# Mutating a nanobody against the bacterial GTP-binding protein Era

Target sequence (Era, possibly a single domain): MTDARIPISIWIDAHLRRLNEIGRGYYILNKGAFAAGTVLVKINLLDGFSHILTQIRDMDGNLGWMNATKEERVAESDADAYIRRAVDRDPDIWVIEVEDREGINPFEGKLIL

Starting nanobody sequence: EVQLVESGGGLVQPGRSLTLSCAASGFTVSSYAMGWYRQAPGKQRELVAIILDDEARFADSVKGRFTISRDNAKNSIYLQMNSLRPEDTALYYCARFYPAGSGDEGVWGQGTQVTVSS

Predicted structure:
């Protein structure tokens, strides 16, 4: 993983292009700041539940992810409410929904706790 | 200037509790992911707890025993450590994590020592 300071929007686009190439569904639920927005990923498990992950960078500078909610499996109505509140607090965040029955996060980075 | 100052460390007996405090200046703690790392002698530094927005996550080794909280009015975070064990002995550091998409830097405190011994 490079430490390059590419704009977050460009980084997101690169990942979304890969999803398009393999035919995976995604939705941009909120477009954030071009360069410096934090990314929130909703992984729709396609069974009425989702995981919600927020982007974080560990103290070594490595990009990673943290579960944003106490329950790892969040019902769709609760996930949508969480996202609405998050965007209300900070409209500069990017919120991307991806569909994955196995809960795999397609964005680069390790789960940090 | 951005600064983190830890306090509350000390020598305690196994099974007892201790609360660590981290006072921040130069930034607002609620705007960042904040957490605690620890480093025992001869071991790598490890992430113990993290708080972001109002959610907290914990290393498996402390889950159920430690809690983390934030007091926005005092611009501080706290680590409540219950049921302490000798293996919790370490230098504990408060940390402000890097923002994912900005150029702001991660920030360390100076550390506060916790020693759990009979």
């Amino acid at each position: 993983m490079t430490d390059a300071r590419i704009p977050i929007s460009i980084w997101i686009d690169a990942h979304l292009r890969r999803l398009n190439e393999i035919g995976r569904g995604y939705y941009i639920l909120n477009k954030g700041a071009f360069a410096a927005g934090t990314v929130l990923v909703k992984i729709n498990l396609l069974d009425g539940f989702s995981h919600i992950l927020t982007q974080i960078r560990d103290m070594d500078g490595n990009l990673g992810w943290m579960n944003a909610t106490k329950e790892e499996r969040v019902a769709e109505s609760d996930a949508d409410a969480y996202i609405r509140r998050a965007v209300d607090r900070d409209p500069d965040i990017w919120v991307i929904e991806v569909e994955d029955r196995e809960g795999i996060n397609p964005f680069e980075g390790k789960l940090i706790l | 200037e951005v600064q983190l100052v830890e306090s509350g460390g000390g020598l305690v007996q196994p099974g007892r509790s201790l609360t660590l405090s981290c006072a921040a200046s130069g930034f607002t703690v609620s705007s960042y992911a904040m957490g605690w790392y620890r480093q025992a002698p001869g071991k790598q530094r490890e992430l113990v707890a993290i708080i972001l927005d109002d959610e907290a996550r914990f290393a498996d080794s402390v889950k159920g025993r430690f809690t983390i909280s934030r007091d926005n009015a005092k611009n501080s975070i706290y680590l409540q450590m219950n049921s302490l064990r000798p293996e919790d002995t370490a230098l504990y550091y408060c940390a402000r994590f890097y923002p994912a998409g900005s150029g702001d830097e991660g920030v360390w405190g100076q550390g506060t020592q916790v020693t759990v011994s009979s």

All structures and outcomes here come from computation, not from laboratory measurement. Residues are numbered sequentially along each chain, without an antibody numbering scheme.

The site spans the target's strand residues T54 to D58, M66 and N67, together with nearby loops. In the starting complex, the binder's CDR3 lies along target Q55 to G61, while binder Y37, A95, F97, Y98 and W108 gather around target M59. CDR2 meets target M66 to K70 and L113, and forms salt bridges with target E72 and R89. Both chains have an arginine at position 57.

## F97D

Binder F97, in CDR3, rests against target D58 and M59. Replacing it with aspartate brings a large predicted loss. The model finds no reliable binding position, plausibly because the mutation strips nonpolar cover from the methionine and sets a negative charge beside target D58.

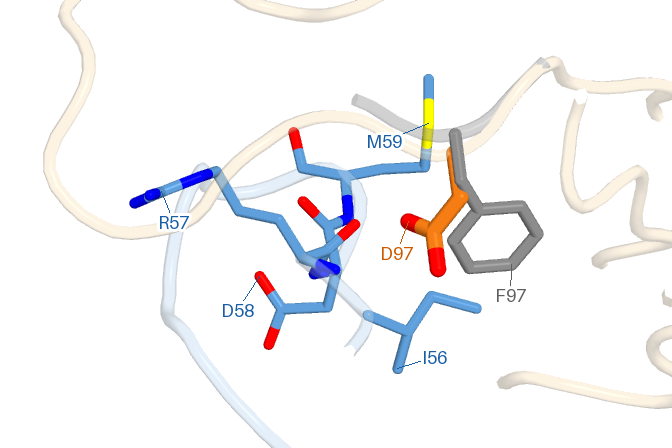
F97D laid onto the earlier pose, with the old side chain gray, the new one orange and target I56 to M59 blue. Here and below, any dashes link polar atoms that lie close in one sampled model; the text goes by what most predictions agree on, which may be fewer bonds.

## D53W + A100Y

Binder D53 forms the salt bridge with target R89, while binder A100 touches target Q55 and hydrogen-bonds through its backbone to target R57. With both made aromatic, predicted affinity is about the same, and the starting design stays.

W53 lies against target R89, and binder D54 takes over the salt bridge, which may cushion the change. Y100 only grazes target A36 and G37.

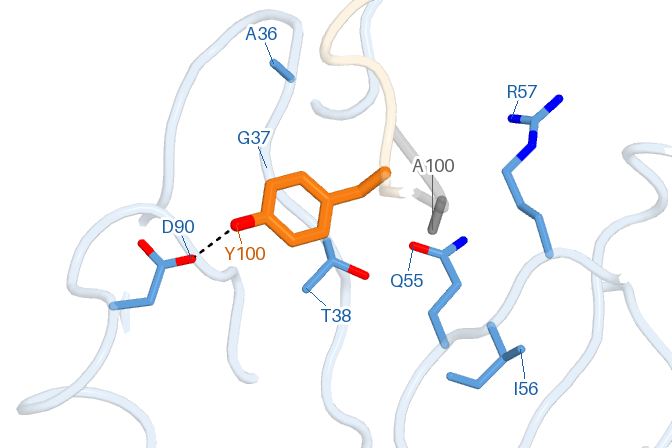
A100Y with target A36 to T38 and Q55 to R57.

## R57N + F97R

Binder R57 contacts target M66, N67 and L113 and pairs with E72; binder F97 covers target D58 and M59. The double mutant is predicted to bind far worse and cannot be placed with confidence. A charged arginine may be a poor cover for the methionine, but either mutation could be responsible.

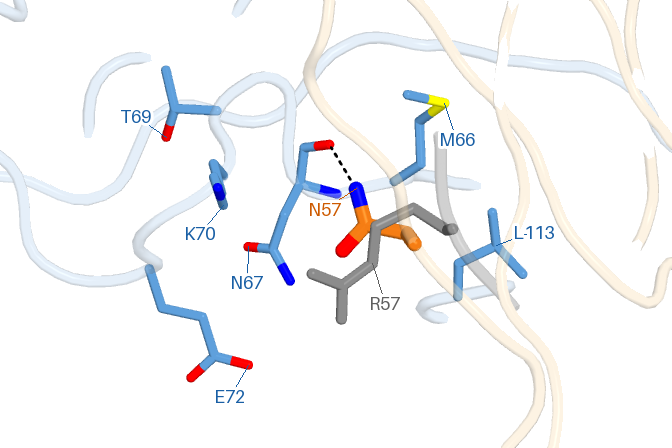
Binder R57N with target M66, N67, E72 and L113.

## Y98V + A100K

This design shrinks binder Y98, which touches target R57, M59 and G61, and puts lysine at binder position 100, beside target Q55 and R57. It comes out far behind in the prediction, with no dependable arrangement of the chains. Repulsion between the lysine and target R57 is one possible cause, though the valine's effect cannot be separated from it.

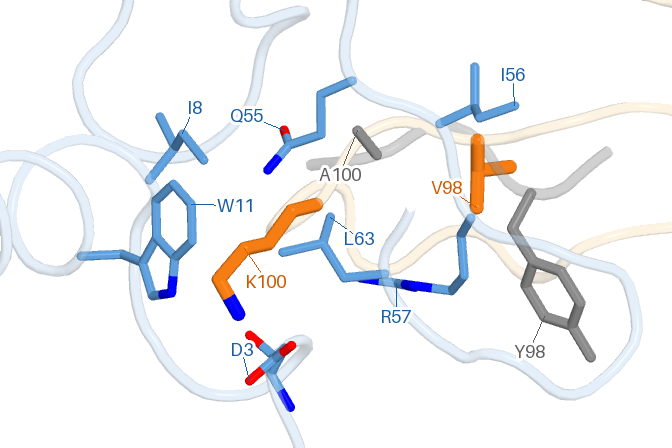
Y98V + A100K with target Q55, I56, R57 and L63.

## E55D + R57L

Binder E55 lies along target A68 to K70 and hydrogen-bonds to the K70 backbone, while binder R57 pairs with target E72. Shortening the acid and exchanging the arginine for leucine decreases predicted affinity. The new geometry is uncertain. Leucine cannot form a salt bridge, and aspartate may fall short of the backbone that glutamate reaches.

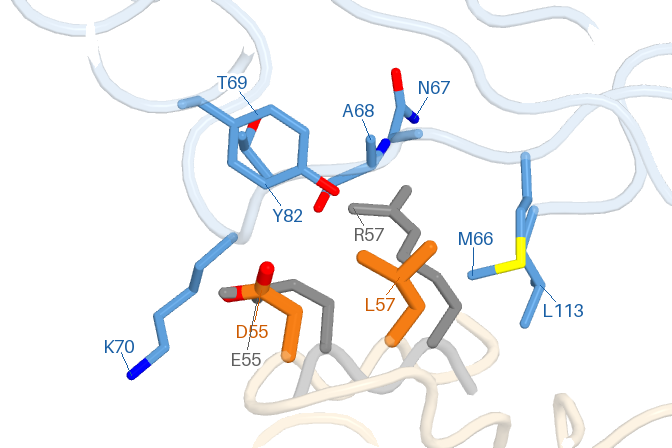
Binder E55D + R57L with target M66 to K70 and L113.

## I50F + A100E

Binder I50 sits against the nonpolar target residues M66 and L113, and binder A100 adjoins target Q55 and R57. With phenylalanine and glutamate in their places, the nanobody is much less likely to bind, by the model. No convincing complex emerges. The ring may crowd its neighbours, or the glutamate may shed water without enough compensation.

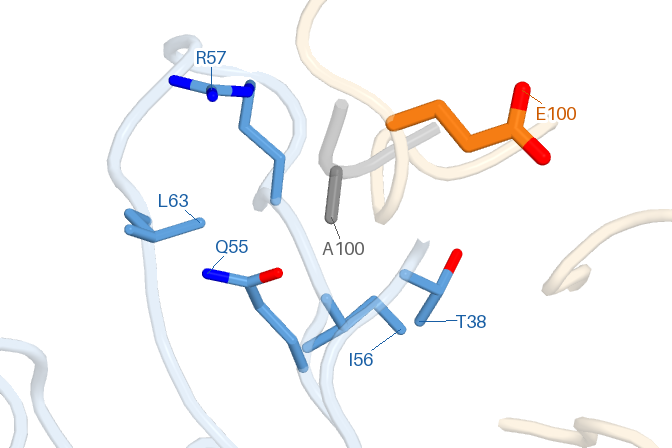
A100E laid onto the earlier pose, with target T38 and Q55 to R57.

## R57Y + G101A

Tyrosine replaces binder R57, the partner of target E72, and alanine replaces binder G101, which skims target A35 to G37. The result is a large predicted loss, and the binding position is unresolved. A rigid ring may fit poorly where arginine can bend, or CDR3 may need glycine's backbone freedom.

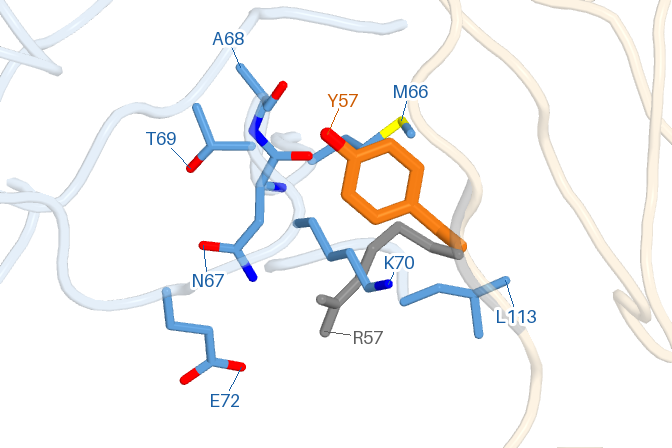
Binder R57Y laid onto the earlier pose, with target M66 to K70, E72 and L113.

## G106H

Binder G106, in CDR3, makes only marginal contact with target M59. Histidine here is predicted to bind far worse, and the model cannot settle on a complex. Since glycine contributes so little contact, its value probably lies in its small size or in the loop shapes it allows.

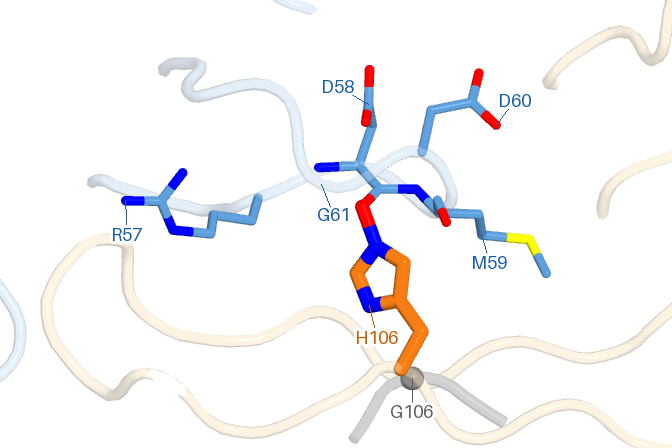
G106H with target R57 to G61.

## Y98P

Binder Y98, lying against target R57, M59 and G61, becomes proline. Predicted affinity increases greatly, and this becomes the best design so far, on which the next mutations are made.

P98 contacts target R57 and D58. Over in CDR2, binder R57 gains hydrogen bonds to the backbone of target N67 and T69 and a contact with K70. Proline restricts backbone rotation, so it may hold CDR3 in a shape that seats the whole binding face better.

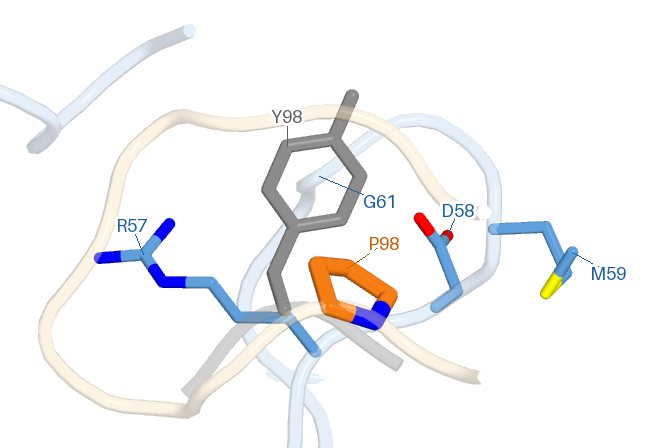
Y98P with target R57, D58, M59 and G61.

## R57T

Binder R57 now touches target M66, K70 and L113 and bonds to the backbone of N67 and T69. Threonine leaves the prediction essentially level, so arginine is retained. T57 keeps the bond to target N67 and the contact with L113, suggesting that arginine's charge and long reach are dispensable here.

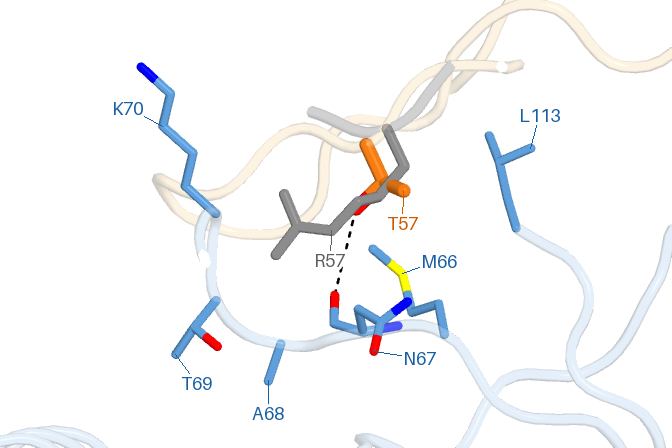
Binder R57T with target M66 to K70 and L113.

## F97M + P98Y

Binder F97 and P98 together cover target R57 to M59. Putting methionine at the first and restoring tyrosine at the second gives a design that comes out behind in the prediction.

M97 merely brushes target I56 and R57, and Y98 does the same at Q55 and I56. Binder A100 loses its backbone bond to target R57. CDR3 appears to have slipped along the strand, consistent with a shaping role for proline, although methionine may contribute.

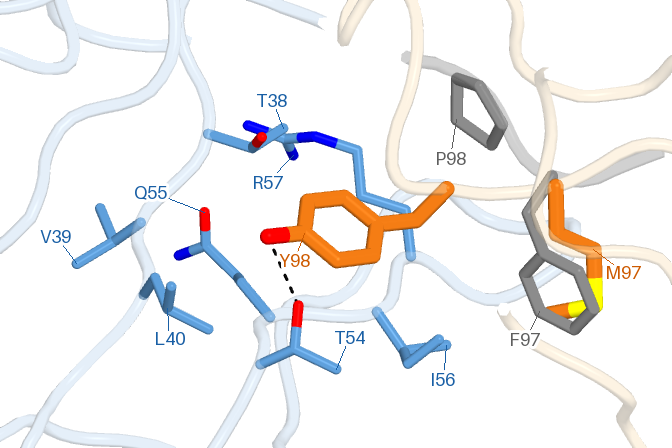
F97M + P98Y with target T54 to R57, the old binder laid onto the new pose.

## E55F + A100L

Binder E55 touches target T69 and bonds to the K70 backbone; binder A100 touches target T38 and bonds to target R57. Larger nonpolar residues at both positions make no appreciable difference to predicted affinity and are not kept.

F55 meets target M66 and A68, while L100 adds target Q55 and I56 and preserves its backbone bond. Binder R57, however, loses its bonds to target N67 and T69 and its contact with K70. The added packing may simply offset the lost polar contacts.

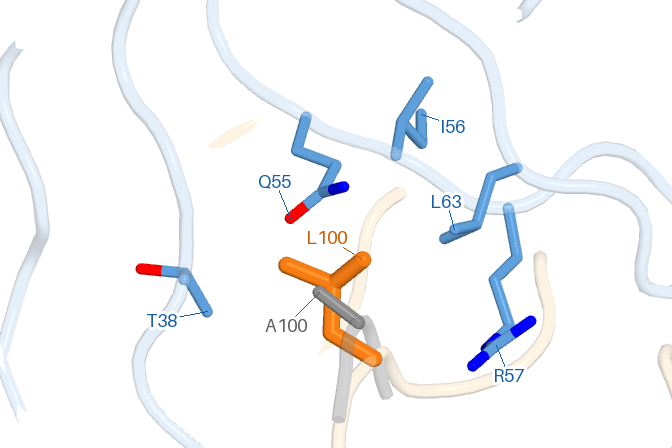
A100L with target T38, Q55 to R57 and L63.

## F58W + A95K

Binder F58 is at the fringe of target L113, and binder A95 sits directly against target M59. Enlarging them to tryptophan and lysine sharply decreases predicted affinity and leaves no trustworthy pose. A long, charged side chain probably disrupts the nonpolar enclosure around the methionine, though tryptophan may also interfere.

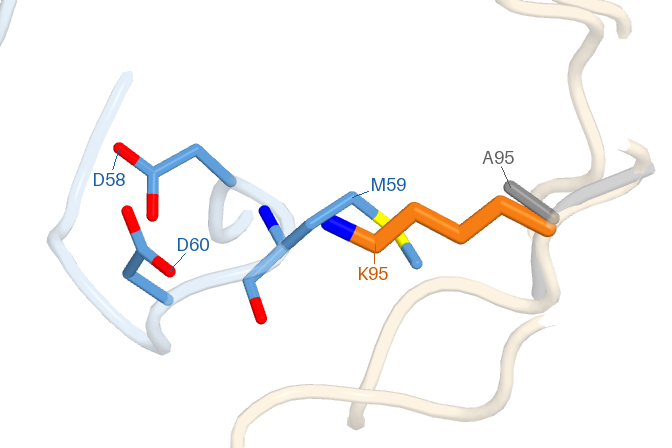
A95K laid onto the earlier pose, with target D58, M59 and D60.

## F97W + P99E

Binder F97, against target D58 and M59, grows to tryptophan, and binder P99, lightly touching target R57, becomes glutamate. By the model, this design is far less likely to bind, and its placement is unreliable. The larger ring may not fit, or removing proline may loosen the loop.

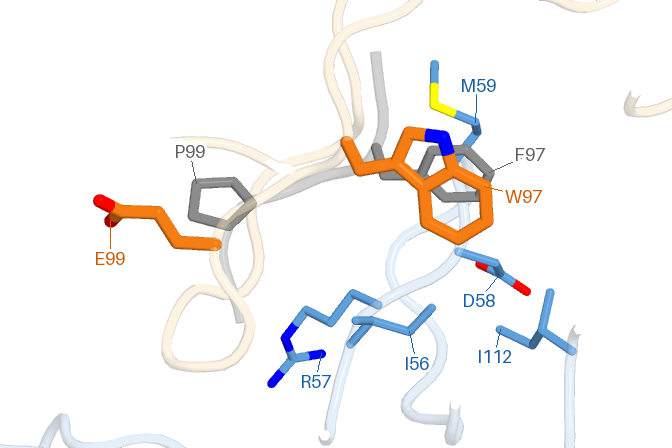
F97W + P99E with target I56 to M59 and I112.

## F97H + V107W

Histidine replaces binder F97 beside target D58 and M59, and tryptophan replaces binder V107, which scarcely reaches M59. The pair yields a predicted gain and joins Y98P in the best design so far.

H97 stays against target M59 and adds a hydrogen bond to the backbone of target R57. A compact ring with polar nitrogens plausibly suits a spot offering both a nonpolar side chain and an accessible backbone. W107 remains peripheral, but its share is not isolated. The gain comes despite lost contacts between binder I50, R57 and P98 and target L113, K70 and D58, respectively.

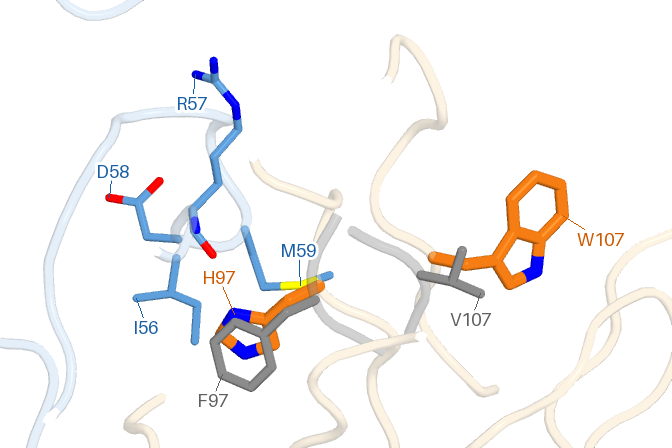
F97H + V107W with target I56 to M59.

## A59F

Binder A59, in CDR2, has a glancing contact with target L113. With phenylalanine there, the design falls far behind in the prediction. F59 finds no lasting partner on the target, while binder I50 and R57 regain target L113 and K70, respectively. These contacts do not explain the loss.

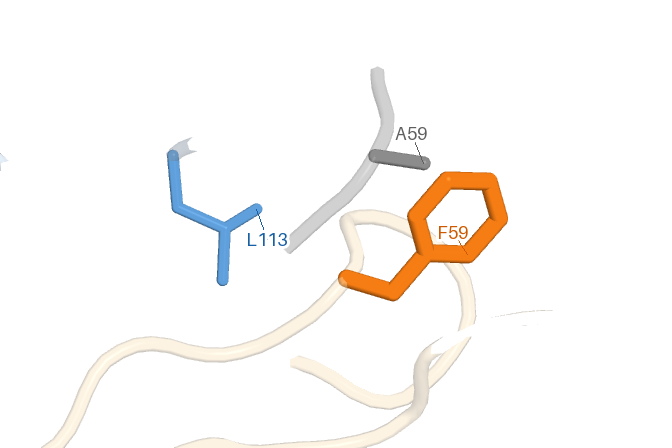
Binder A59F with target L113.

## P98Q + A100Y

Binder P98 now rests on target R57 and M59, and binder A100 touches target T38 and Q55 while bonding to target R57. Changing them to glutamine and tyrosine causes a large predicted loss, without a well-defined complex. Because A100Y is tolerated alongside D53W, suspicion falls on the loss of proline, although that earlier design has a different CDR3.

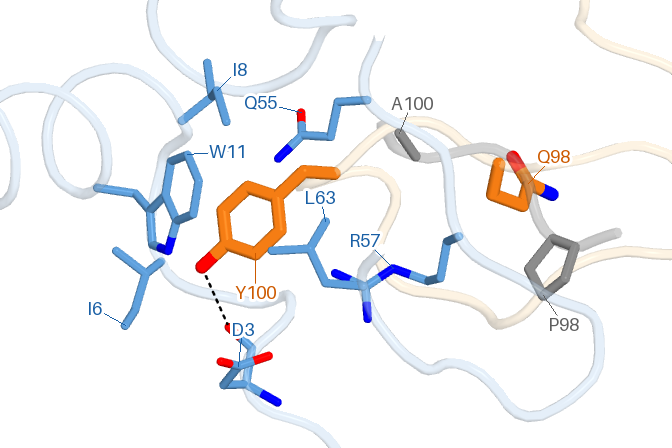
P98Q + A100Y with target W11, Q55, R57 and L63.

## E55V + H97W

Binder E55 touches target A68 and T69 and bonds to the K70 backbone; binder H97 touches target M59 and bonds to the target's R57 backbone. With valine and tryptophan substituted, the nanobody is predicted to bind worse.

V55 retains target A68 and T69, W97 spreads over target I56 to M59 and I112, and binder P98 regains target D58. Neither new side chain keeps its predecessor's hydrogen bond, and the broader packing apparently does not compensate for giving up histidine.

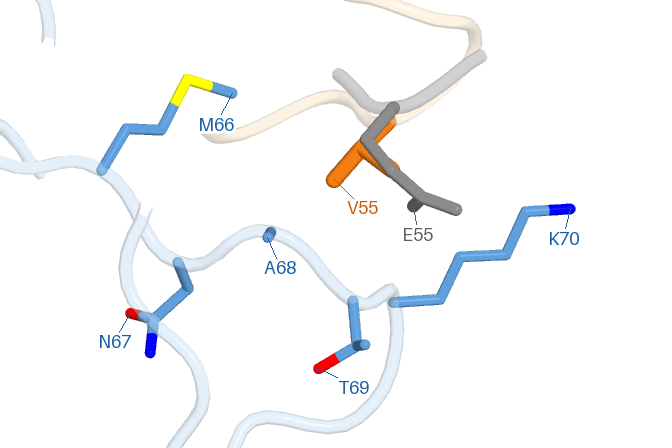
E55V with target M66 to K70.

## E55V + F58Y

Valine again replaces binder E55 beside target A68 to K70, this time with tyrosine replacing binder F58 at the edge of target L113. The design comes out ahead in the prediction, and both mutations are kept.

V55 contacts target M66 as well as A68 and T69, and binder I50 recovers target L113, which Y58 still only grazes. Valine may extend the nonpolar patch around target M66, though the tyrosine could also contribute. The contrast with the preceding design points to H97W as the likelier liability there.

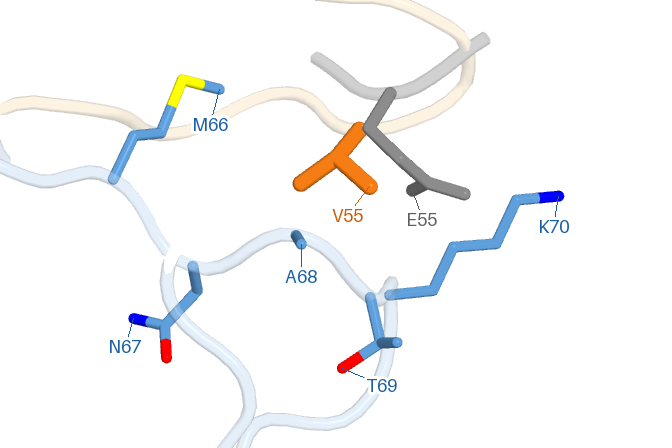
E55V beside target M66, N67, A68, T69 and K70.

## What the target asks of a binder

The best design overall carries E55V + F58Y + F97H + Y98P + V107W. It is predicted to bind far better than the start, with a confidently modelled interface.

Final nanobody sequence: EVQLVESGGGLVQPGRSLTLSCAASGFTVSSYAMGWYRQAPGKQRELVAIILDDVARYADSVKGRFTISRDNAKNSIYLQMNSLRPEDTALYYCARHPPAGSGDEGWWGQGTQVTVSS

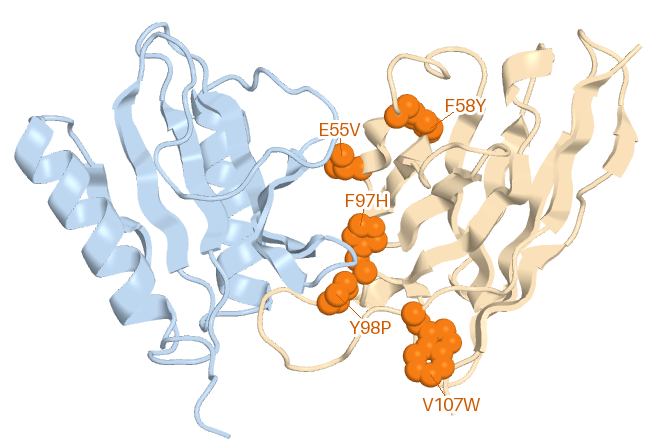
The final complex, with the target pale blue, the binder pale orange and the side chains that differ from the start as orange spheres.

The predictions favor a close, largely nonpolar enclosure for target M59, built from binder Y37, A95, H97, P98 and W108. Beside it, target R57 takes hydrogen bonds with binder H97 and the backbone of P99 and A100. Position 97 does best with a compact ring, and position 98 with proline, the only gain traced to a single mutation. Position 100 can accommodate larger uncharged residues in some settings.

In CDR2, the predictions favor nonpolar side chains at binder 50, 52 and 55 against target M66, with I50 and framework L47 covering target L113. Binder R57 pairs with target E72 in the final complex, yet threonine serves about as well where tested.

The clearest things to avoid are bulky replacements for binder G106 and A59, where single mutations bring large predicted losses despite minimal original contact. Charges at binder 95, 97 or 100 and tryptophan at 97 also appear only in designs predicted to bind worse, although most of that evidence comes from paired mutations.